The binder covers a mixed surface on the Halobacterial output domain-containing protein from Halobacteria, where helices and loops present hydrophobic side chains among several aspartates.

Target sequence: MSSLVVDRVVAAIADAEGKDPLDLDYALQDYIDADAIHQLAAHDGSSWTLQFEVPNHTVTVTGEGAVLVDGTKERVPSDD

Starting minibinder, 78 residues: SKKVKKRLKILIAMLKKLLKIAETLNEEEKEEAKKELESISREIQRLMASEPPPDLEERIITNQYIYLYGTISRLLNQ

The binder meets this surface through its third helix. All structures and outcomes here are computed predictions, and none has been measured. Each variant is built on the current lead, initially the starting design, and replacements are always in the binder.

## Along helix 3

Q: R59 and R74 form salt bridges with target D30 and D7, I60 rests on target D25, Y26 and A27, and Q64 hydrogen-bonds to the backbone of target L22. What does R59->K/I60->L/Q64->R/R74->L do?

A: It comes out far behind in the prediction, with no reliable placement on the target. Leucine cannot keep the D7 bridge, but any of the replacements could contribute.

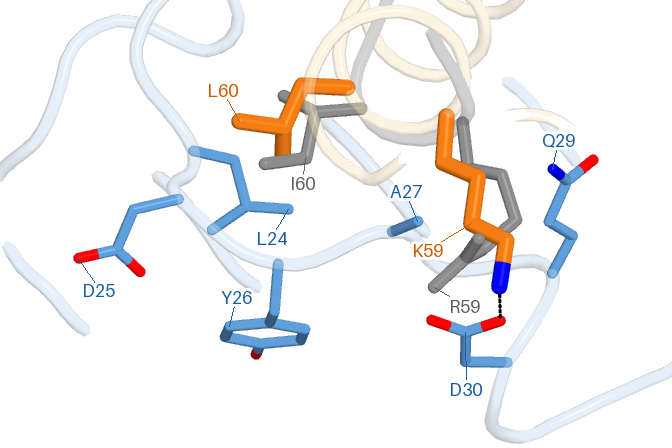
I60->L/R59->K near target Y26, A27 and D30, with old side chains gray, new ones orange and target residues blue. Only one of the repeated predictions is pictured each time, with dashes for its possible hydrogen bonds; the text goes by what most predictions agree on, which may be fewer bonds.

## Positions 59 and 64

Q: How does R59->E/Q64->M fare, changing the partners of target D30 and L22?

A: The variant falls far behind, and its docking is uncertain. Glutamate probably repels D30, and methionine's side chain cannot donate glutamine's hydrogen bond.

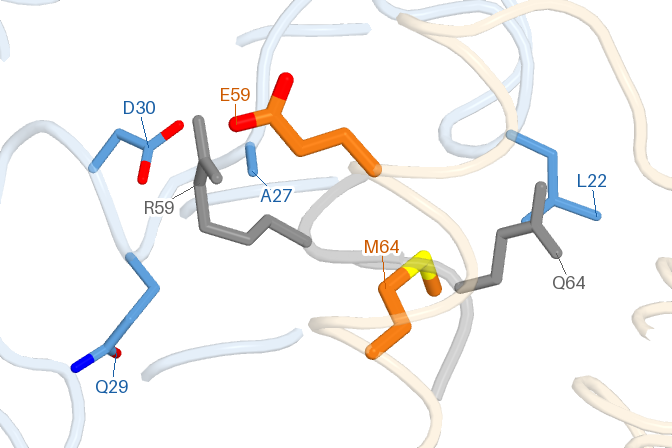
R59->E/Q64->M beside target L22, Q29 and D30.

## Positions 59 and 70

Q: G70, also in helix 3, just grazes target D7. What if the charge reversal opposite target D30 comes as R59->E/G70->S?

A: Again the prediction puts it far behind, without a dependable arrangement. The shared R59->E is a suspect, although it is not tested alone.

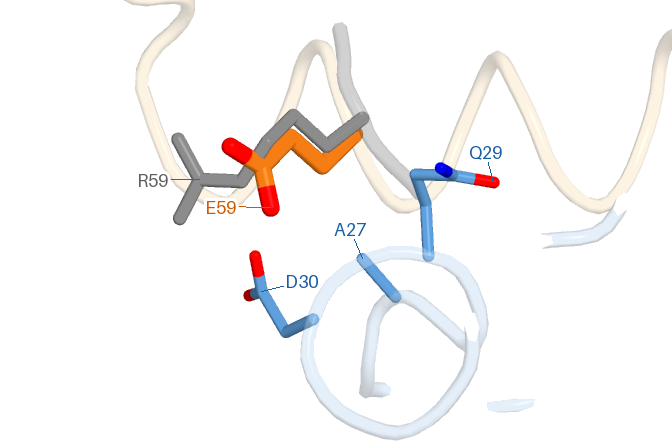
R59->E near target A27, Q29 and D30.

## Polar for nonpolar

Q: I66 lies against target V6, D7 and V10, Y67 against target A11, P21 and L22, and Y69 against target L4. M48, in helix 2, brushes target Q29. What follows from M48->G/I66->R/Y67->N/Y69->Q?

A: It trails by a wide margin, and no convincing complex emerges. The polar replacements likely remove cover from the target's hydrophobic patch, while glycine may loosen helix 2.

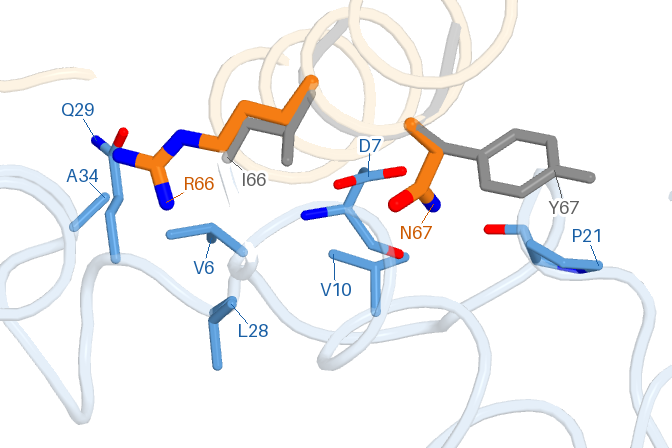
Y67->N/I66->R, overlaid on the earlier pose, with target V6, V10 and P21.

## Positions 62 and 66

Q: In helix 3, T62 hydrogen-bonds to target Q29, and I66 touches target V6, D7 and V10. Where does T62->R/I66->E land?

A: Far ahead in the prediction, and it becomes the current lead. R62 keeps the Q29 bond and adds a salt bridge to target D35. E66 still touches V6 and both contacts and hydrogen-bonds to target H38. These polar pairings plausibly outweigh R59's lost packing against Q29, though the credit cannot be divided between them.

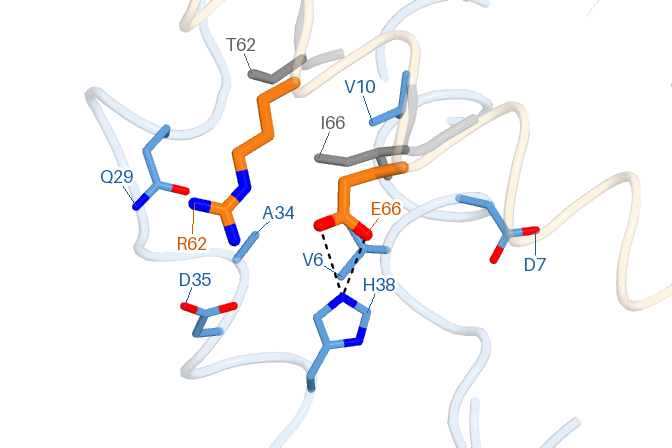
I66->E/T62->R with target V6, Q29, D35 and H38.

## Redistributing bulk

Q: L56, in helix 3, skims target A27 and D30. I60 and Q64 meet the target loop spanning L22 to A27, and Y67 covers target V10, A11, P21 and L22. What about L56->F/I60->V/Q64->M/Y67->G?

A: This variant ends far behind and cannot be placed reliably. Losing the Y67 ring probably leaves a gap, though the other replacements may matter too.

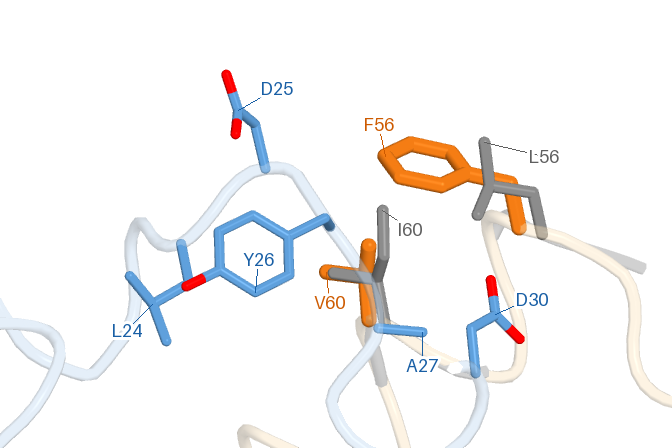
L56->F/I60->V, overlaid on the earlier pose, near target Y26, A27 and D30.

## Helix 1 and a loop

Q: Binder residues A22, in helix 1, and N26, in a loop, have no lasting target contact. Does A22->I/N26->S matter?

A: It comes out about level, and the current lead stays. Neither new residue engages the target, which may be why.

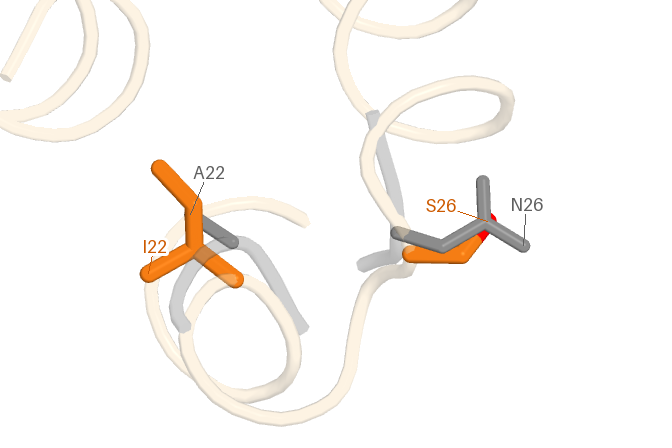
A22->I/N26->S, with no target residue near enough to draw.

## Positions 64, 68, 69 and 74

Q: Q64 and L68 touch target L22, Y69 touches target L4, and R74 pairs with target D7. How does Q64->V/L68->Y/Y69->F/R74->Q compare?

A: It drops far behind, with no trustworthy docking. Giving up both the hydrogen bond to the L22 backbone and the D7 salt bridge is a plausible cause.

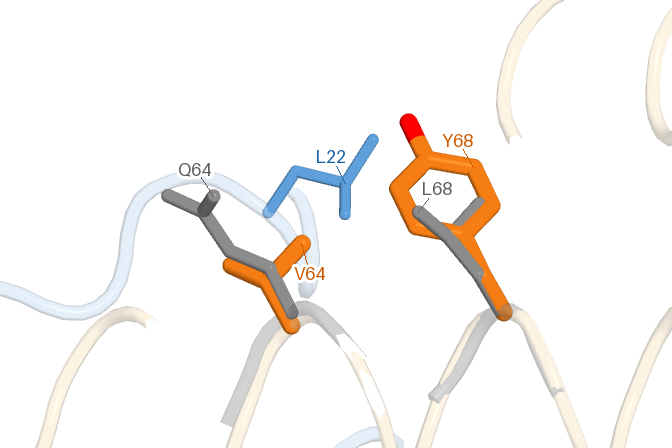
Q64->V/L68->Y, overlaid on the earlier pose, beside target L22.

## Positions 60, 63, 66 and 70

Q: N63 hydrogen-bonds to the backbone of target Y26 and L28, beside I60's loop contacts. E66 bonds to target H38, and G70 skims target L4 and D7. What does I60->N/N63->W/E66->K/G70->Y bring?

A: The prediction leaves it far behind and its position unresolved. Large rings may not fit where asparagine and glycine sit, and lysine may suit H38 less well.

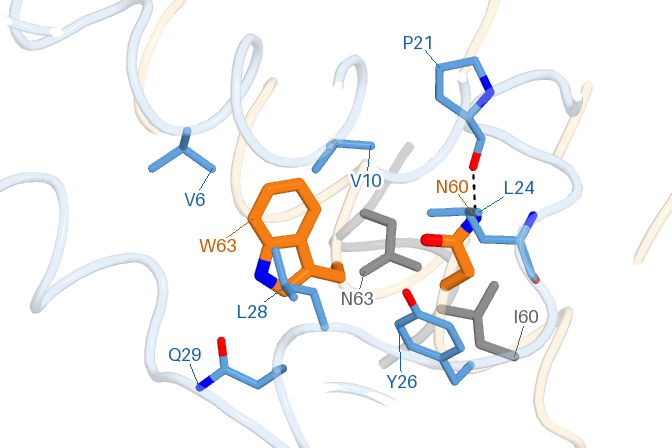
N63->W/I60->N among target L24, Y26 and L28.

## Across three helices

Q: Binder R7, in helix 1, and K35 and M48, in helix 2, make no persistent target contact, while Y69 rests on target L4. What happens with R7->K/K35->E/M48->Y/Y69->W?

A: It comes out ahead, and all four replacements pass into the current lead. W69 spreads over target S2, S3 and L4, although N63 stops packing against target A27. The larger ring is the likeliest explanation, since the other new residues form no steady contacts, but its effect is not isolated.

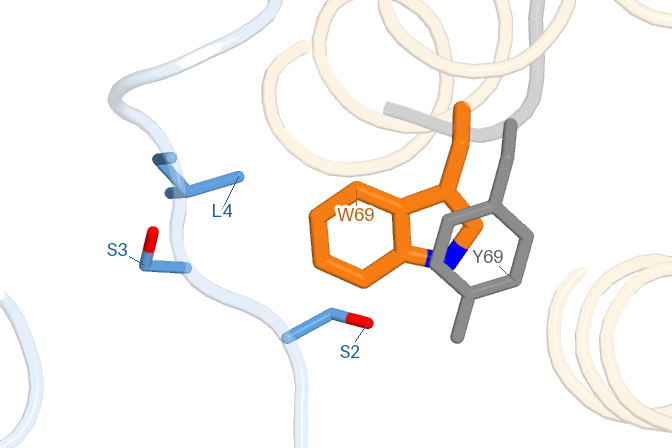
Y69->W with target S2, S3 and L4.

## Positions 45 and 68

Q: Q45, in helix 2, lightly touches target S2, and L68 leans on target L22. How does Q45->Y/L68->V do?

A: Far behind, with no credible placement. Valine is shorter and less suited to helices, so it may lose L22, or tyrosine may crowd S2.

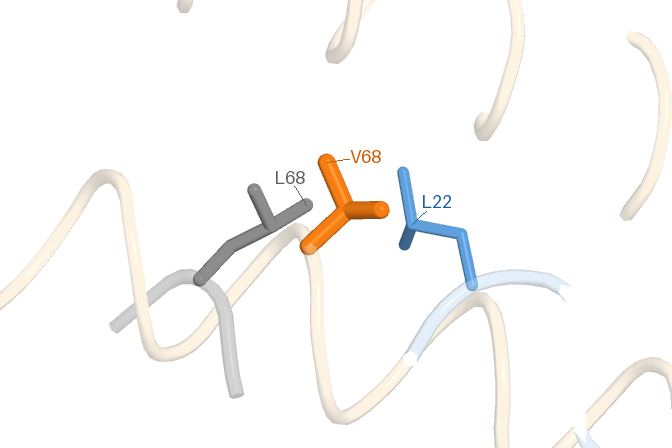
L68->V beside target L22.

## Positions 60, 62, 63 and 68

Q: I60 and L68 pack against the target loop, R62 engages target Q29 and D35, and N63 bonds to the target backbone. What comes of I60->A/R62->Y/N63->D/L68->M?

A: The variant lags far behind, and the complex is uncertain. Removing a positive charge and adding a negative one probably suits this acidic surface poorly, and aspartate lacks asparagine's hydrogen-bond donor.

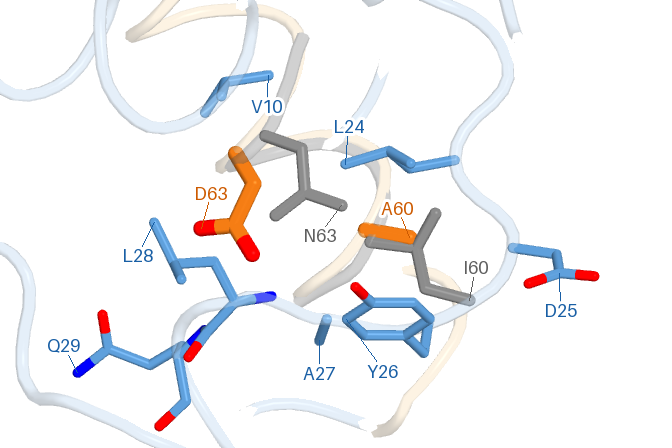
N63->D/I60->A, overlaid on the earlier pose, near target Y26, A27 and L28.

## Positions 70 and 74

Q: G70 grazes target L4 and D7, while R74 lies against the former and bridges to the latter. What does G70->K/R74->D do?

A: It comes out far behind, lacking a reliable fit. Aspartate likely repels D7, and lysine may find too little room.

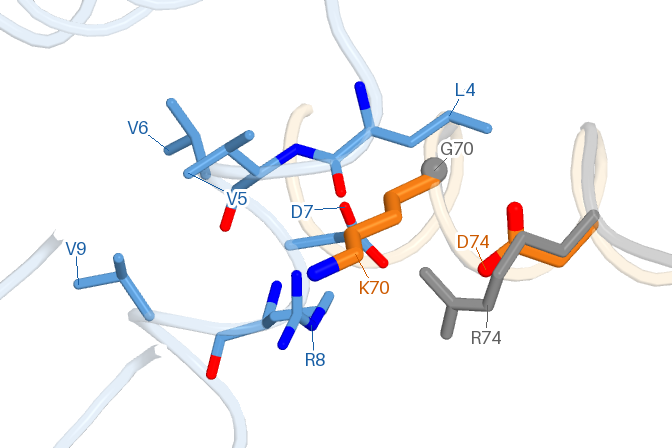
R74->D/G70->K, overlaid on the earlier pose, with target L4, D7 and R8.

## Aromatic replacements

Q: R59 pairs with target D30, and Y67 covers the patch around target P21. Where does R59->Y/Y67->F stand?

A: Far behind in the prediction. The binder shifts: Y59 only brushes target A27 and Q29, F67 has no stable contact, and W69 loses target S2. The missing salt bridge, the missing hydroxyl at 67, or both may be responsible.

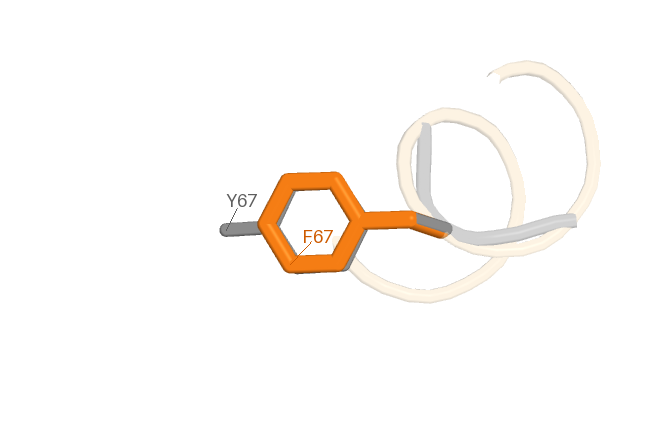
Y67->F, with the old binder laid onto the new pose and no target residue near enough to draw.

## A loop and helix 3

Q: P52, in a binder loop, has no steady target contact. E66 meets target V6 and H38, W69 covers target S2 to L4, and R74 bridges to target D7. How about P52->E/E66->Y/W69->Y/R74->S?

A: This one comes out behind. Y66 touches target V6 and A34 and bonds to target Q29, while R62 loses target Q29 and D35. Y69 packs only against S3, and S74 merely skims L4. Y66 may displace R62, adding to the loss of the D7 bridge.

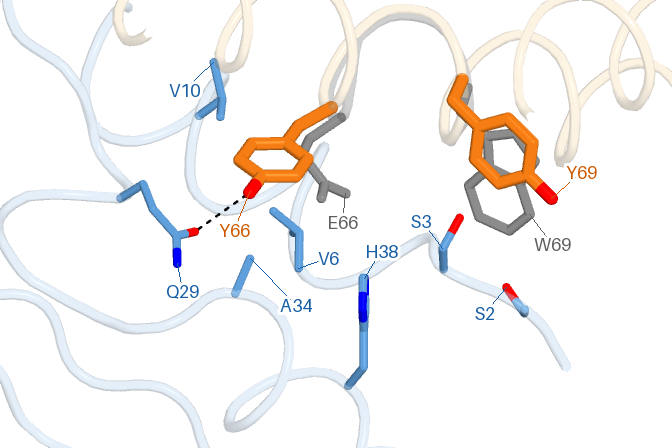
E66->Y/W69->Y near target S3, V6, Q29 and A34.

## Positions 45, 62, 66 and 69

Q: Q45 grazes target S2, R62 holds target Q29 and D35, E66 bonds to target H38, and W69 spans target S2 to L4. What does Q45->E/R62->G/E66->I/W69->Y yield?

A: It lands far behind. I66 and Y69 recover their starting contacts, while E45 and G62 make no lasting ones. This supports the inference that the residues at 62, 66 and 69 together account for much of the earlier gain.

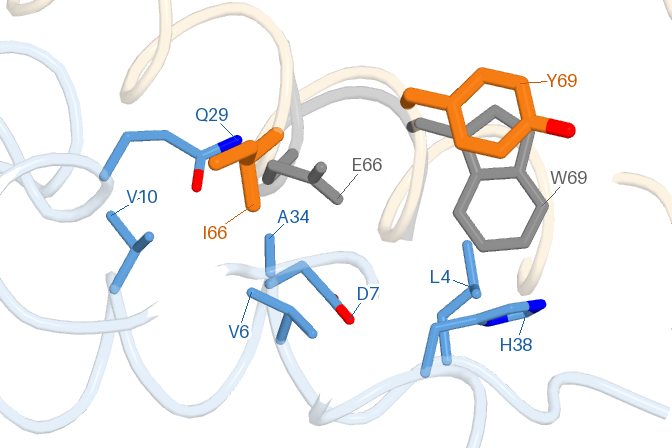
E66->I/W69->Y with target L4, V6, D7 and V10.

## What the predictions favor

The best design carries T62->R/I66->E and R7->K/K35->E/M48->Y/Y69->W. It comes out far ahead of the start, with a confidently predicted interface.

Final sequence: SKKVKKKLKILIAMLKKLLKIAETLNEEEKEEAKEELESISREIQRLYASEPPPDLEERIIRNQYEYLWGTISRLLNQ

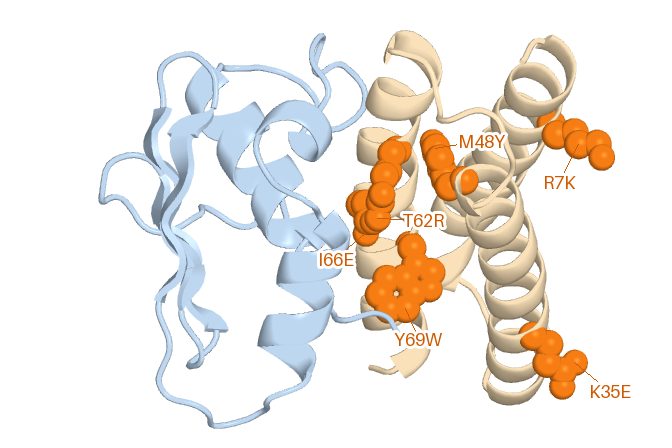
The final complex, with the target pale blue, the binder pale orange and side chains that differ from the start as orange spheres.

The predictions favor a helix that pairs with the target's aspartates while covering its hydrophobic patches. Arginines at binder positions 59, 62 and 74 meet target D30, D35 and D7, and glutamate at 66 bonds to target H38. The amides of N63 and Q64 hydrogen-bond to the target backbone. Aliphatic I60 and L68 rest on the target loop, Y67 covers target V10, A11, P21 and L22, and a broad ring at 69 covers target S2 to L4.

They disfavor variants that put acids at 59, 63 or 74, enlarge G70, replace the amides, or shrink the packing side chains. Because every variant combines replacements, these preferences for individual positions remain inferences.